# Side-chain changes in a nanobody directed at RepC

The target is the plasmid replication protein RepC from Rhizobium.

Target sequence: MSPGVKPSKPDKPKVEPLKAFSIGVMLKACQQLADYGPGGAVGSWRDLMSAAVVVRSMLGISPSAYQDACEVMGPENAAVAVGCILERANLINSPGVYLRDLTRRAERDQFSLGPVIMALLRNNGGRLLQVV

Starting nanobody, numbered sequentially like the target: QVKLQQSGGGLVQPGGSLRLSCAASESISSNDLMGWYRQAPGNQRELVATIFRGDITYYADSVKGRFTISRDNAKNTVYLQMNNLEPGDTAVYYCNLQITTPGGLSFKYWGQGTQVTVSS

Co-folded model of the target and the binder:
């Protein structure tokens, strides 16, 4: 294989993972995030991103850390990452440092939100049974 | 399993004050998220206030400046001081504790509910 095989579309995987998960699935994984949406709910990706800005501030994640995450992984993925951090907030001593580490891993193609989302869905198994 | 025992509440006139308490049966880490939710008849349960690490707080817009969440870690207790109460604050109030274990399991614990009624 020649050296000409290079990643030609690094930005497309960010959009595709979001399309692979509906907002409803994302909210089942990141259940706390919805409470911080406009009017106390999240019904759209715009609402989810708005909730993430509130939660980012509450968790003490600096504006620059969040902006860097948005530039590297896209604003929808950055918002979901904040929601995932919220779900584990009691375990994370420095959410800002944590997000910067995720951002650096994403820059090196060593991080994807999909596995994090799937882990949260498995660990929230009682909520899957409550979809009725 | 953690039990959340609520106290306080009752009937009060508009402009009045109440203090709700919620005591946990077990020690609570300062990193654990605790909060207050409320539910009026026919409505969804809504977040009122959250406390993180004992001093970082969030309030719903409808209660900002009137309600104060606080926490006494020695007593494993969270409080909601409600001032300048309005009829729209009438609801059952629920204390909430959210814990995620190192293994990734998430648990939500709810208090039994405390009725708050604001009417003349």
């Amino acid at each position: 294989m020649s050296p000409g095989v290079k990643p030609s579309k690094p930005d497309k995987p960010k959009v595709e993972p979001l399309k692979a998960f509906s907002i409803g699935v994302m909210l089942k994984a990141c259940q706390q995030l919805a409470d911080y949406g406009p009017g106390g709910a999240v019904g759209s990706w715009r609402d989810l991103m708005s909730a993430a800005v509130v939660v980012r501030s509450m968790l003490g994640i600096s504006p620059s850390a969040y902006q860097d995450a948005c530039e590297v992984m896209g604003p929808e993925n950055a918002a979901v990452a904040v929601g995932c951090i919220l779900e584990r907030a009691n375990l994370i001593n420095s959410p800002g440092v944590y997000l910067r580490d995720l951002t650096r891993r994403a820059e090196r193609d060593q991080f994807s939100l999909g596995p994090v989302i799937m882990a949260l869905l498995r660990n929230n198994g009682g909520r899957l049974l409550q979809v009725v | 399993q953690v039990k959340l025992q609520q106290s306080g509440g009752g009937l009060v006139q508009p402009g009045g004050s109440l203090r709700l308490s919620c005591a946990a049966s077990e020690s609570i880490s300062s990193n654990d998220l605790m909060g207050w939710y409320r539910q009026a008849p026919g409505n969804q349960r809504e977040l009122v206030a959250t406390i993180f690490r004992g001093d970082i707080t969030y309030y719903a817009d409808s209660v900002k400046g009137r309600f104060t969440i606080s926490r006494d870690n020695a007593k494993n207790t969270v409080y909601l001081q409600m001032n300048n109460l309005e009829p729209g604050d009438t609801a059952v109030y629920y204390c909430n504790l959210q814990i995620t274990t190192p293994g990734g399991l998430s648990f939500k614990y709810w208090g039994q509910g405390t009725q708050v009624t604001v009417s003349s």

All structures and effects on binding described here are computed by a model, and none is measured.

1. The first mutant, N31F, alters a CDR1 asparagine that rests against target Asn90. The change is predicted to be harmless, and the starting design remains the parent. The phenylalanine finds no lasting partner and binder Thr100 loses touch with target Leu91, so neither original contact seems essential.

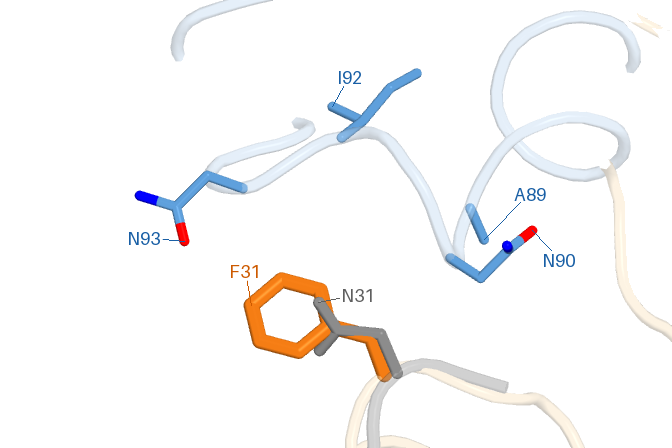
N31F near target Asn90, Ile92 and Asn93, with the old side chain in gray, the new one in orange and target residues in blue. Throughout, dashed lines are the polar contacts of just the one model drawn; some don't hold up in repeat predictions, and the text doesn't count them.

2. I56Y replaces a CDR2 isoleucine that touches target Met58. Predicted stability is about the same, and the change is not kept. The tyrosine lies against target Leu59 and Gly60 instead, while binder Lys108 gains a hydrogen bond to target Gln32. The ring apparently trades one contact for others of similar worth.

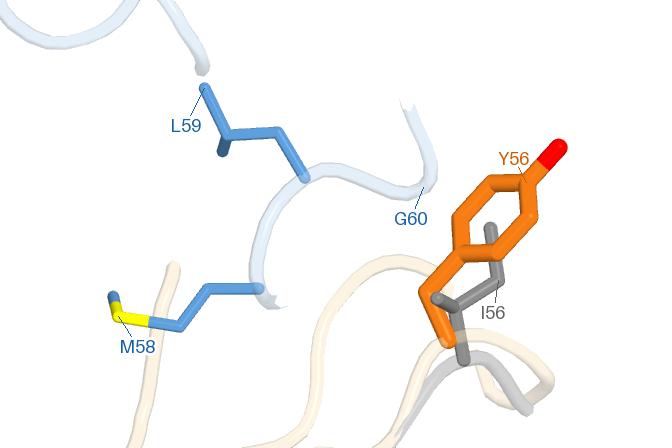
I56Y beside target Met58, Leu59 and Gly60, with the old binder laid onto the new pose.

3. F52L shrinks a CDR2 phenylalanine that sits against target Leu59 and Ala89. This is predicted to be harmful, and the mutant is dropped. No reliable binding pose emerges. Leucine is also hydrophobic, so the site probably needs the size or flat face of the ring.

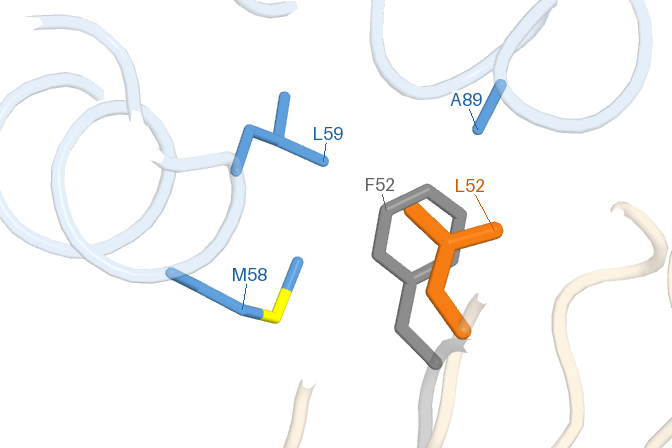
F52L near target Met58, Leu59 and Ala89.

4. F52I alters the same phenylalanine, while I99Q replaces a CDR3 isoleucine that only grazes target Asn90. The pair is predicted to destabilize the complex and is discarded. The pose is again uncertain. Loss of the ring is a plausible cause, although the glutamine may contribute.

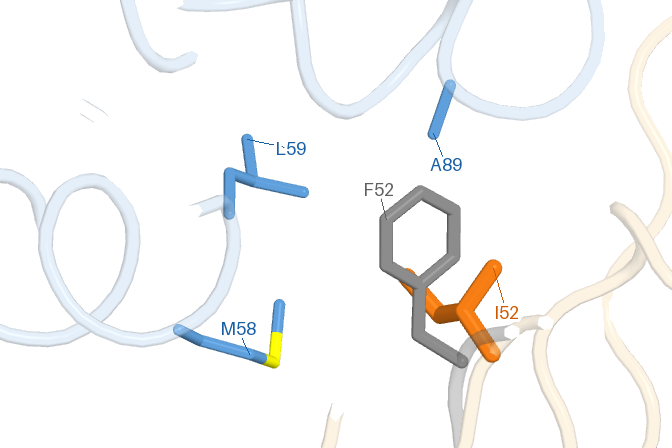
F52I near target Met58, Leu59 and Ala89.

5. G104D and S106G both fall in CDR3, where the Gly104 backbone hydrogen-bonds to target Asn123 and Ser106 to target Asn124. Together they are predicted to be very harmful, so the parent stands. The model cannot place this mutant with confidence. Moving a glycine alters where a loop can bend, which may disturb both bonds.

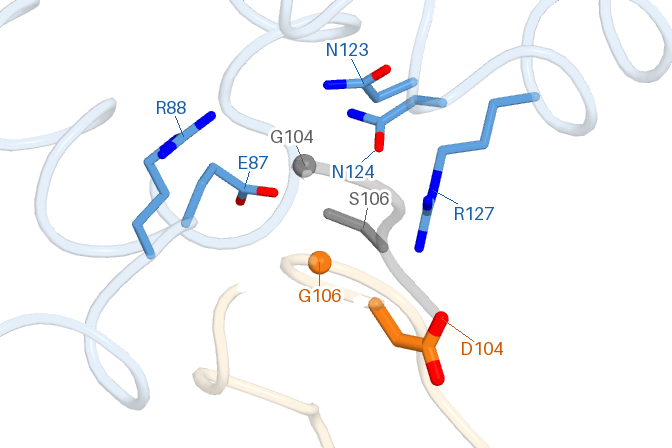
G104D and S106G near target Glu87, Asn123 and Asn124, with the mutant laid onto the parent's pose.

6. F107T and K108R replace a CDR3 phenylalanine with no stable target contact and a lysine that just reaches target Gln31. This mutant is predicted to stabilize the complex and becomes the parent. Thr107 also lacks a steady partner, but Arg108 lies along target Gln32 and Asp35, hydrogen-bonding to the former and forming a salt bridge with the latter. The backbone of binder Gly103 gains a bond to target Asn123. Arginine's broad, charged tip suits an amide beside an acid, although its effect cannot be separated from that of F107T.

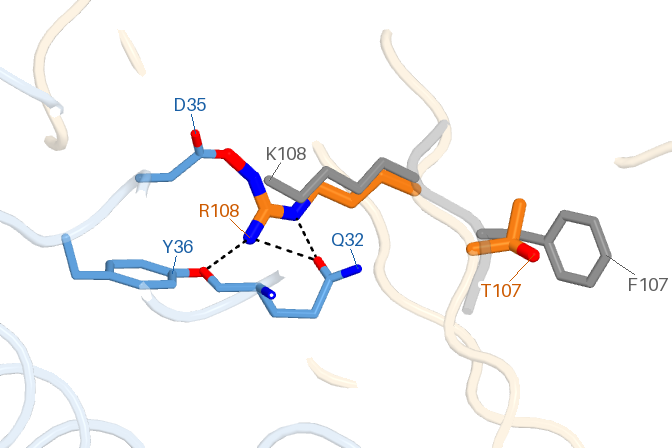
K108R and F107T with target Gln32, Asp35 and Tyr36, the old binder laid onto the new pose.

7. Y58F removes the hydroxyl from a CDR2 tyrosine touching target Val54, Ser57 and Met58, and S106V replaces a serine now only skimming target Gln32 and Glu87. The combination is predicted to be harmful and is not retained. Phe58 meets target Tyr36, Val54 and Met58, while Val106 makes only faint contacts. Binder Tyr37 switches its hydrogen bond from target Tyr36 to Asp35, and binder Leu47 and Thr50 gain contacts, but binder Leu33 leaves target Met58 and binder Phe52 leaves target Pro95. These mixed shifts do not clearly explain the result.

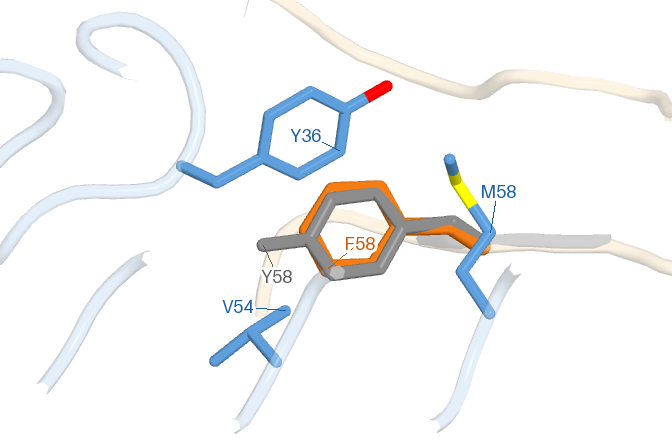
Y58F beside target Tyr36, Val54 and Met58, with the old binder laid onto the new pose.

8. Y58D and S106Y revisit the same tyrosine and serine, with the same prior contacts. The predicted destabilization is large, and the parent is unchanged. No dependable pose is found. An aspartate would be a poor match for target Val54 and Met58, and the new tyrosine may crowd CDR3.

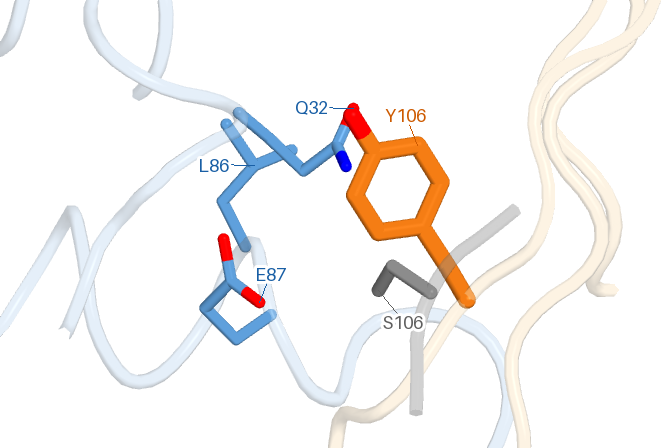
S106Y near target Gln32, Leu86 and Glu87, with the mutant laid onto the parent's pose.

9. L33Y enlarges a CDR1 leucine in contact with target Met58. This single change is predicted to be very harmful and is rejected. The binding pose becomes uncertain, perhaps because a space that fits leucine cannot hold a longer, rigid ring with a polar tip.

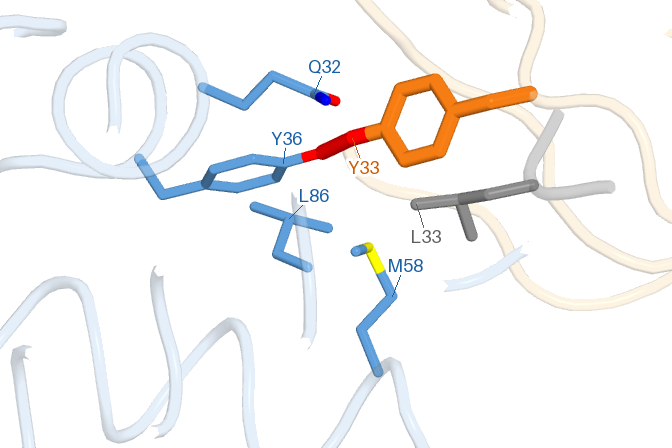
L33Y near target Gln32, Tyr36, Met58 and Leu86.

10. S106K lengthens the CDR3 serine that lightly touches target Gln32 and Glu87. It is predicted to be harmless but brings no gain, so the serine stays. The lysine forms a salt bridge with target Glu87, while binder Gly103 loses its bond to target Asn123 and binder Arg108 no longer lies against target Gln32. These losses may offset the new charge pair.

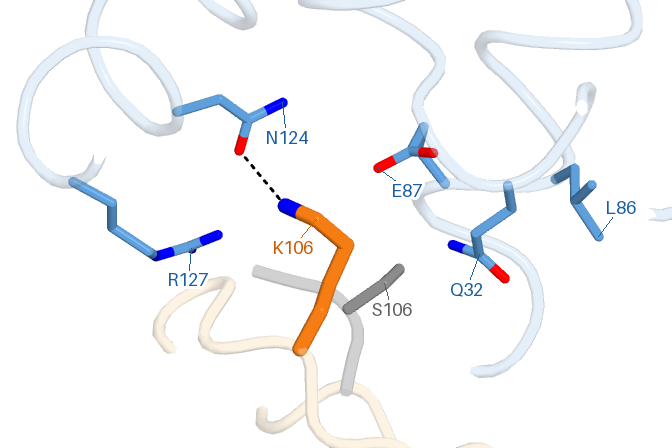
S106K near target Gln32, Glu87 and Arg127.

11. F52I returns, now with S106A. In this parent Phe52 touches target Leu59 and Pro95, and Ser106 has only its faint contacts. The mutant is predicted to destabilize the complex strongly and is set aside. Its pose is unresolved. Since position 106 tolerates lysine, suspicion falls mainly on the missing ring, though neither change is tested alone.

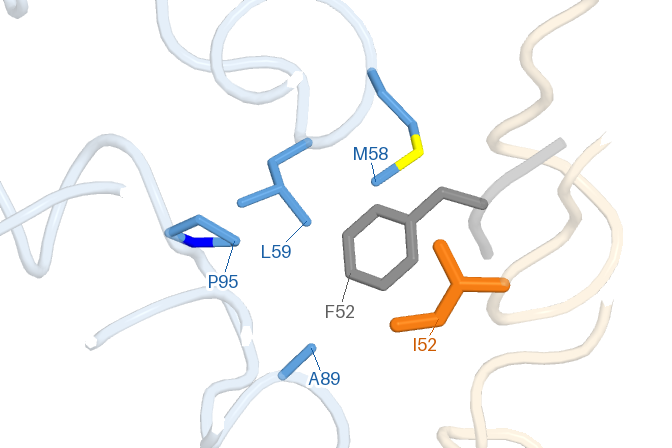
F52I near target Leu59, Ala89 and Pro95.

12. S29H alters a CDR1 serine without a steady partner, and Y58L replaces the tyrosine on target Val54, Ser57 and Met58. The pair is predicted to be very harmful and goes no further. No trustworthy pose results. Leucine may cover this helical surface less well than tyrosine, but the histidine cannot be ruled out as a cause.

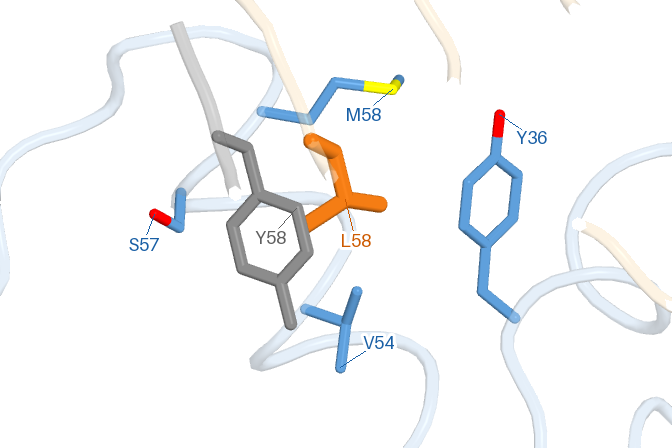
Y58L near target Tyr36, Val54, Ser57 and Met58.

13. I56S shortens the isoleucine, here touching target Gly60, and R108P replaces the arginine that engages target Gln32 and Asp35. A large destabilization is predicted, and the parent is retained. The model finds no convincing pose. Proline cannot form the salt bridge and restricts the backbone, while serine offers little surface for packing, so either could be responsible.

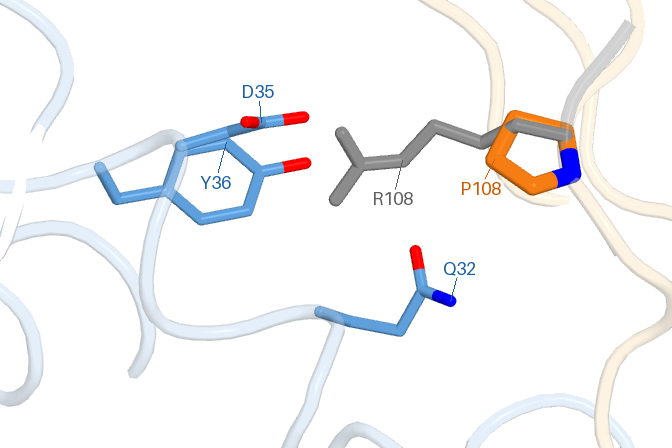
R108P near target Gln32, Asp35 and Tyr36, with the mutant laid onto the parent's pose.

14. F52N and Y58F alter the CDR2 rings that touch target Leu59 and Pro95, and target Val54, Ser57 and Met58, respectively. This mutant is predicted to be very harmful and is abandoned. It has no reliable pose. Because Phe58 still allows a pose in mutant 7, the small, polar asparagine facing a hydrophobic patch is the likelier cause.

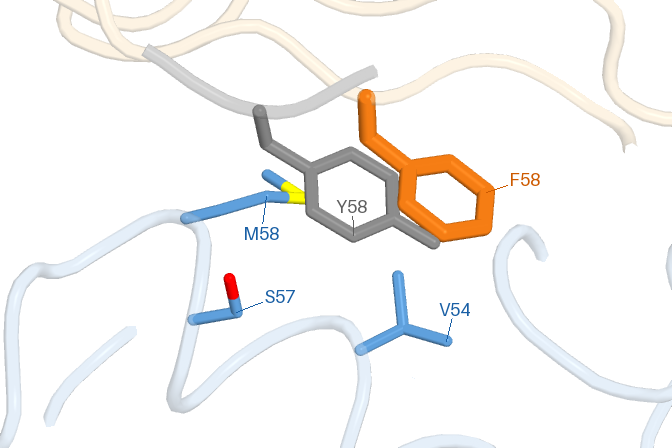
Y58F near target Val54, Ser57 and Met58.

15. D32F replaces a CDR1 aspartate hydrogen-bonded to target Asn90, and L105S a CDR3 leucine that brushes target Asn123 and Asn124. The pair is predicted to be helpful, giving a new parent. Phe32 rests against target Asn90, Ser105 only grazes target Asn123, and the pose shifts. Binder Tyr37 now bonds to target Asp35 instead of Tyr36, binder Leu47 meets that aspartate, and binder Thr50 bonds to target Tyr36. Binder Ile56 and Tyr58 lose touch with target Gly60 and Ser57, respectively. Better seating may underlie the gain, but similar contacts appear in mutant 7 without benefit, and neither change can take sole credit.

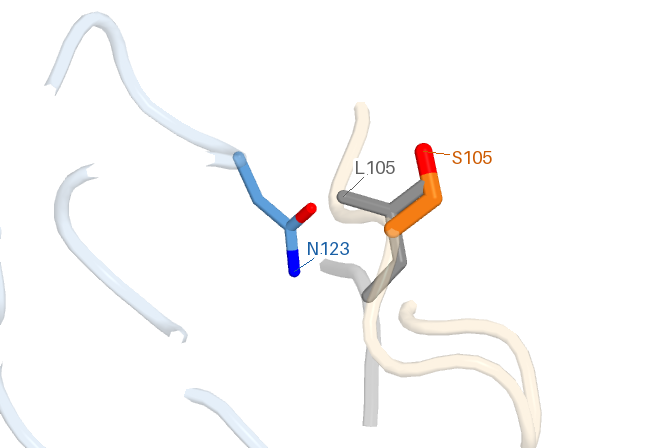
L105S beside target Asn123, with the old binder laid onto the new pose.

16. I56H replaces the CDR2 isoleucine, which is back against target Met58. The change is predicted to stabilize the complex greatly and is kept. Histidine touches both target Met58 and Leu59. Its compact ring may fit this helix end better than isoleucine or the larger tyrosine, which misses Met58, although tyrosine is tested in a different parent.

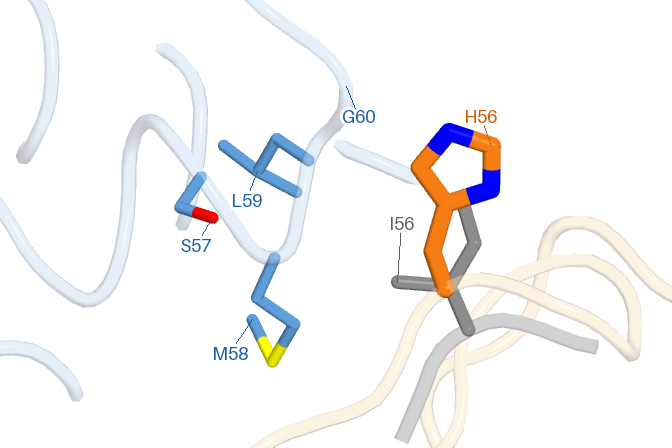
I56H beside target Ser57, Met58, Leu59 and Gly60.

The best design carries D32F, I56H, L105S, F107T and K108R. Its modelled interface is confident, and it is predicted to form a far more stable complex than the starting nanobody.

Final sequence: QVKLQQSGGGLVQPGGSLRLSCAASESISSNFLMGWYRQAPGNQRELVATIFRGDHTYYADSVKGRFTISRDNAKNTVYLQMNNLEPGDTAVYYCNLQITTPGGSSTRYWGQGTQVTVSS

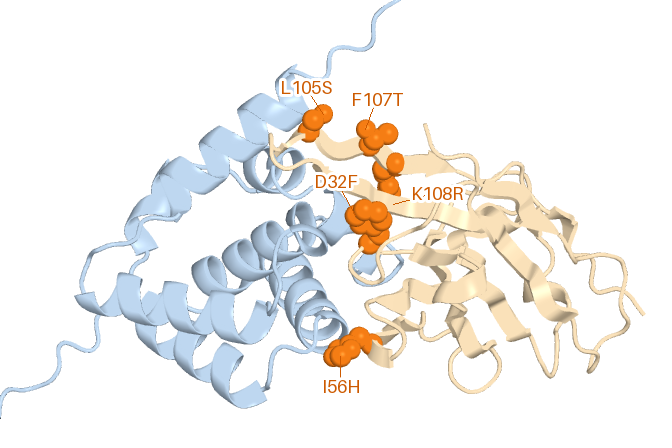
The final complex, with the target in pale blue, the binder in pale orange and side chains that differ from the start as orange spheres.

The predictions favor a binder that closely covers the largely hydrophobic surface formed by target Tyr36, Val54, Met58, Leu59, Ala89 and Pro95. In the nanobody, this means leucine at 33, phenylalanine at 52, histidine at 56 and tyrosine at 58, the last supported only by paired changes. Beside this surface, target Asp35 suits a salt bridge from binder Arg108 and a hydrogen bond from Tyr37, while target Tyr36 bonds to binder Thr50. The final model also keeps binder Phe32 against target Asn90, along with hydrogen bonds from binder Arg53 to the backbone of target Ile92 and Asn93, from binder Thr100 to target Glu87 and Asn90, and from the binder Gly104 backbone to target Asn123.

The predictions most clearly disfavor losing the ring at binder position 52 or enlarging Leu33 to tyrosine. With less certainty, they argue against nonaromatic residues at 58, proline at 108 and moving the glycine from 104 to 106. An added ring at 31 or a salt bridge from 106 brings no predicted gain.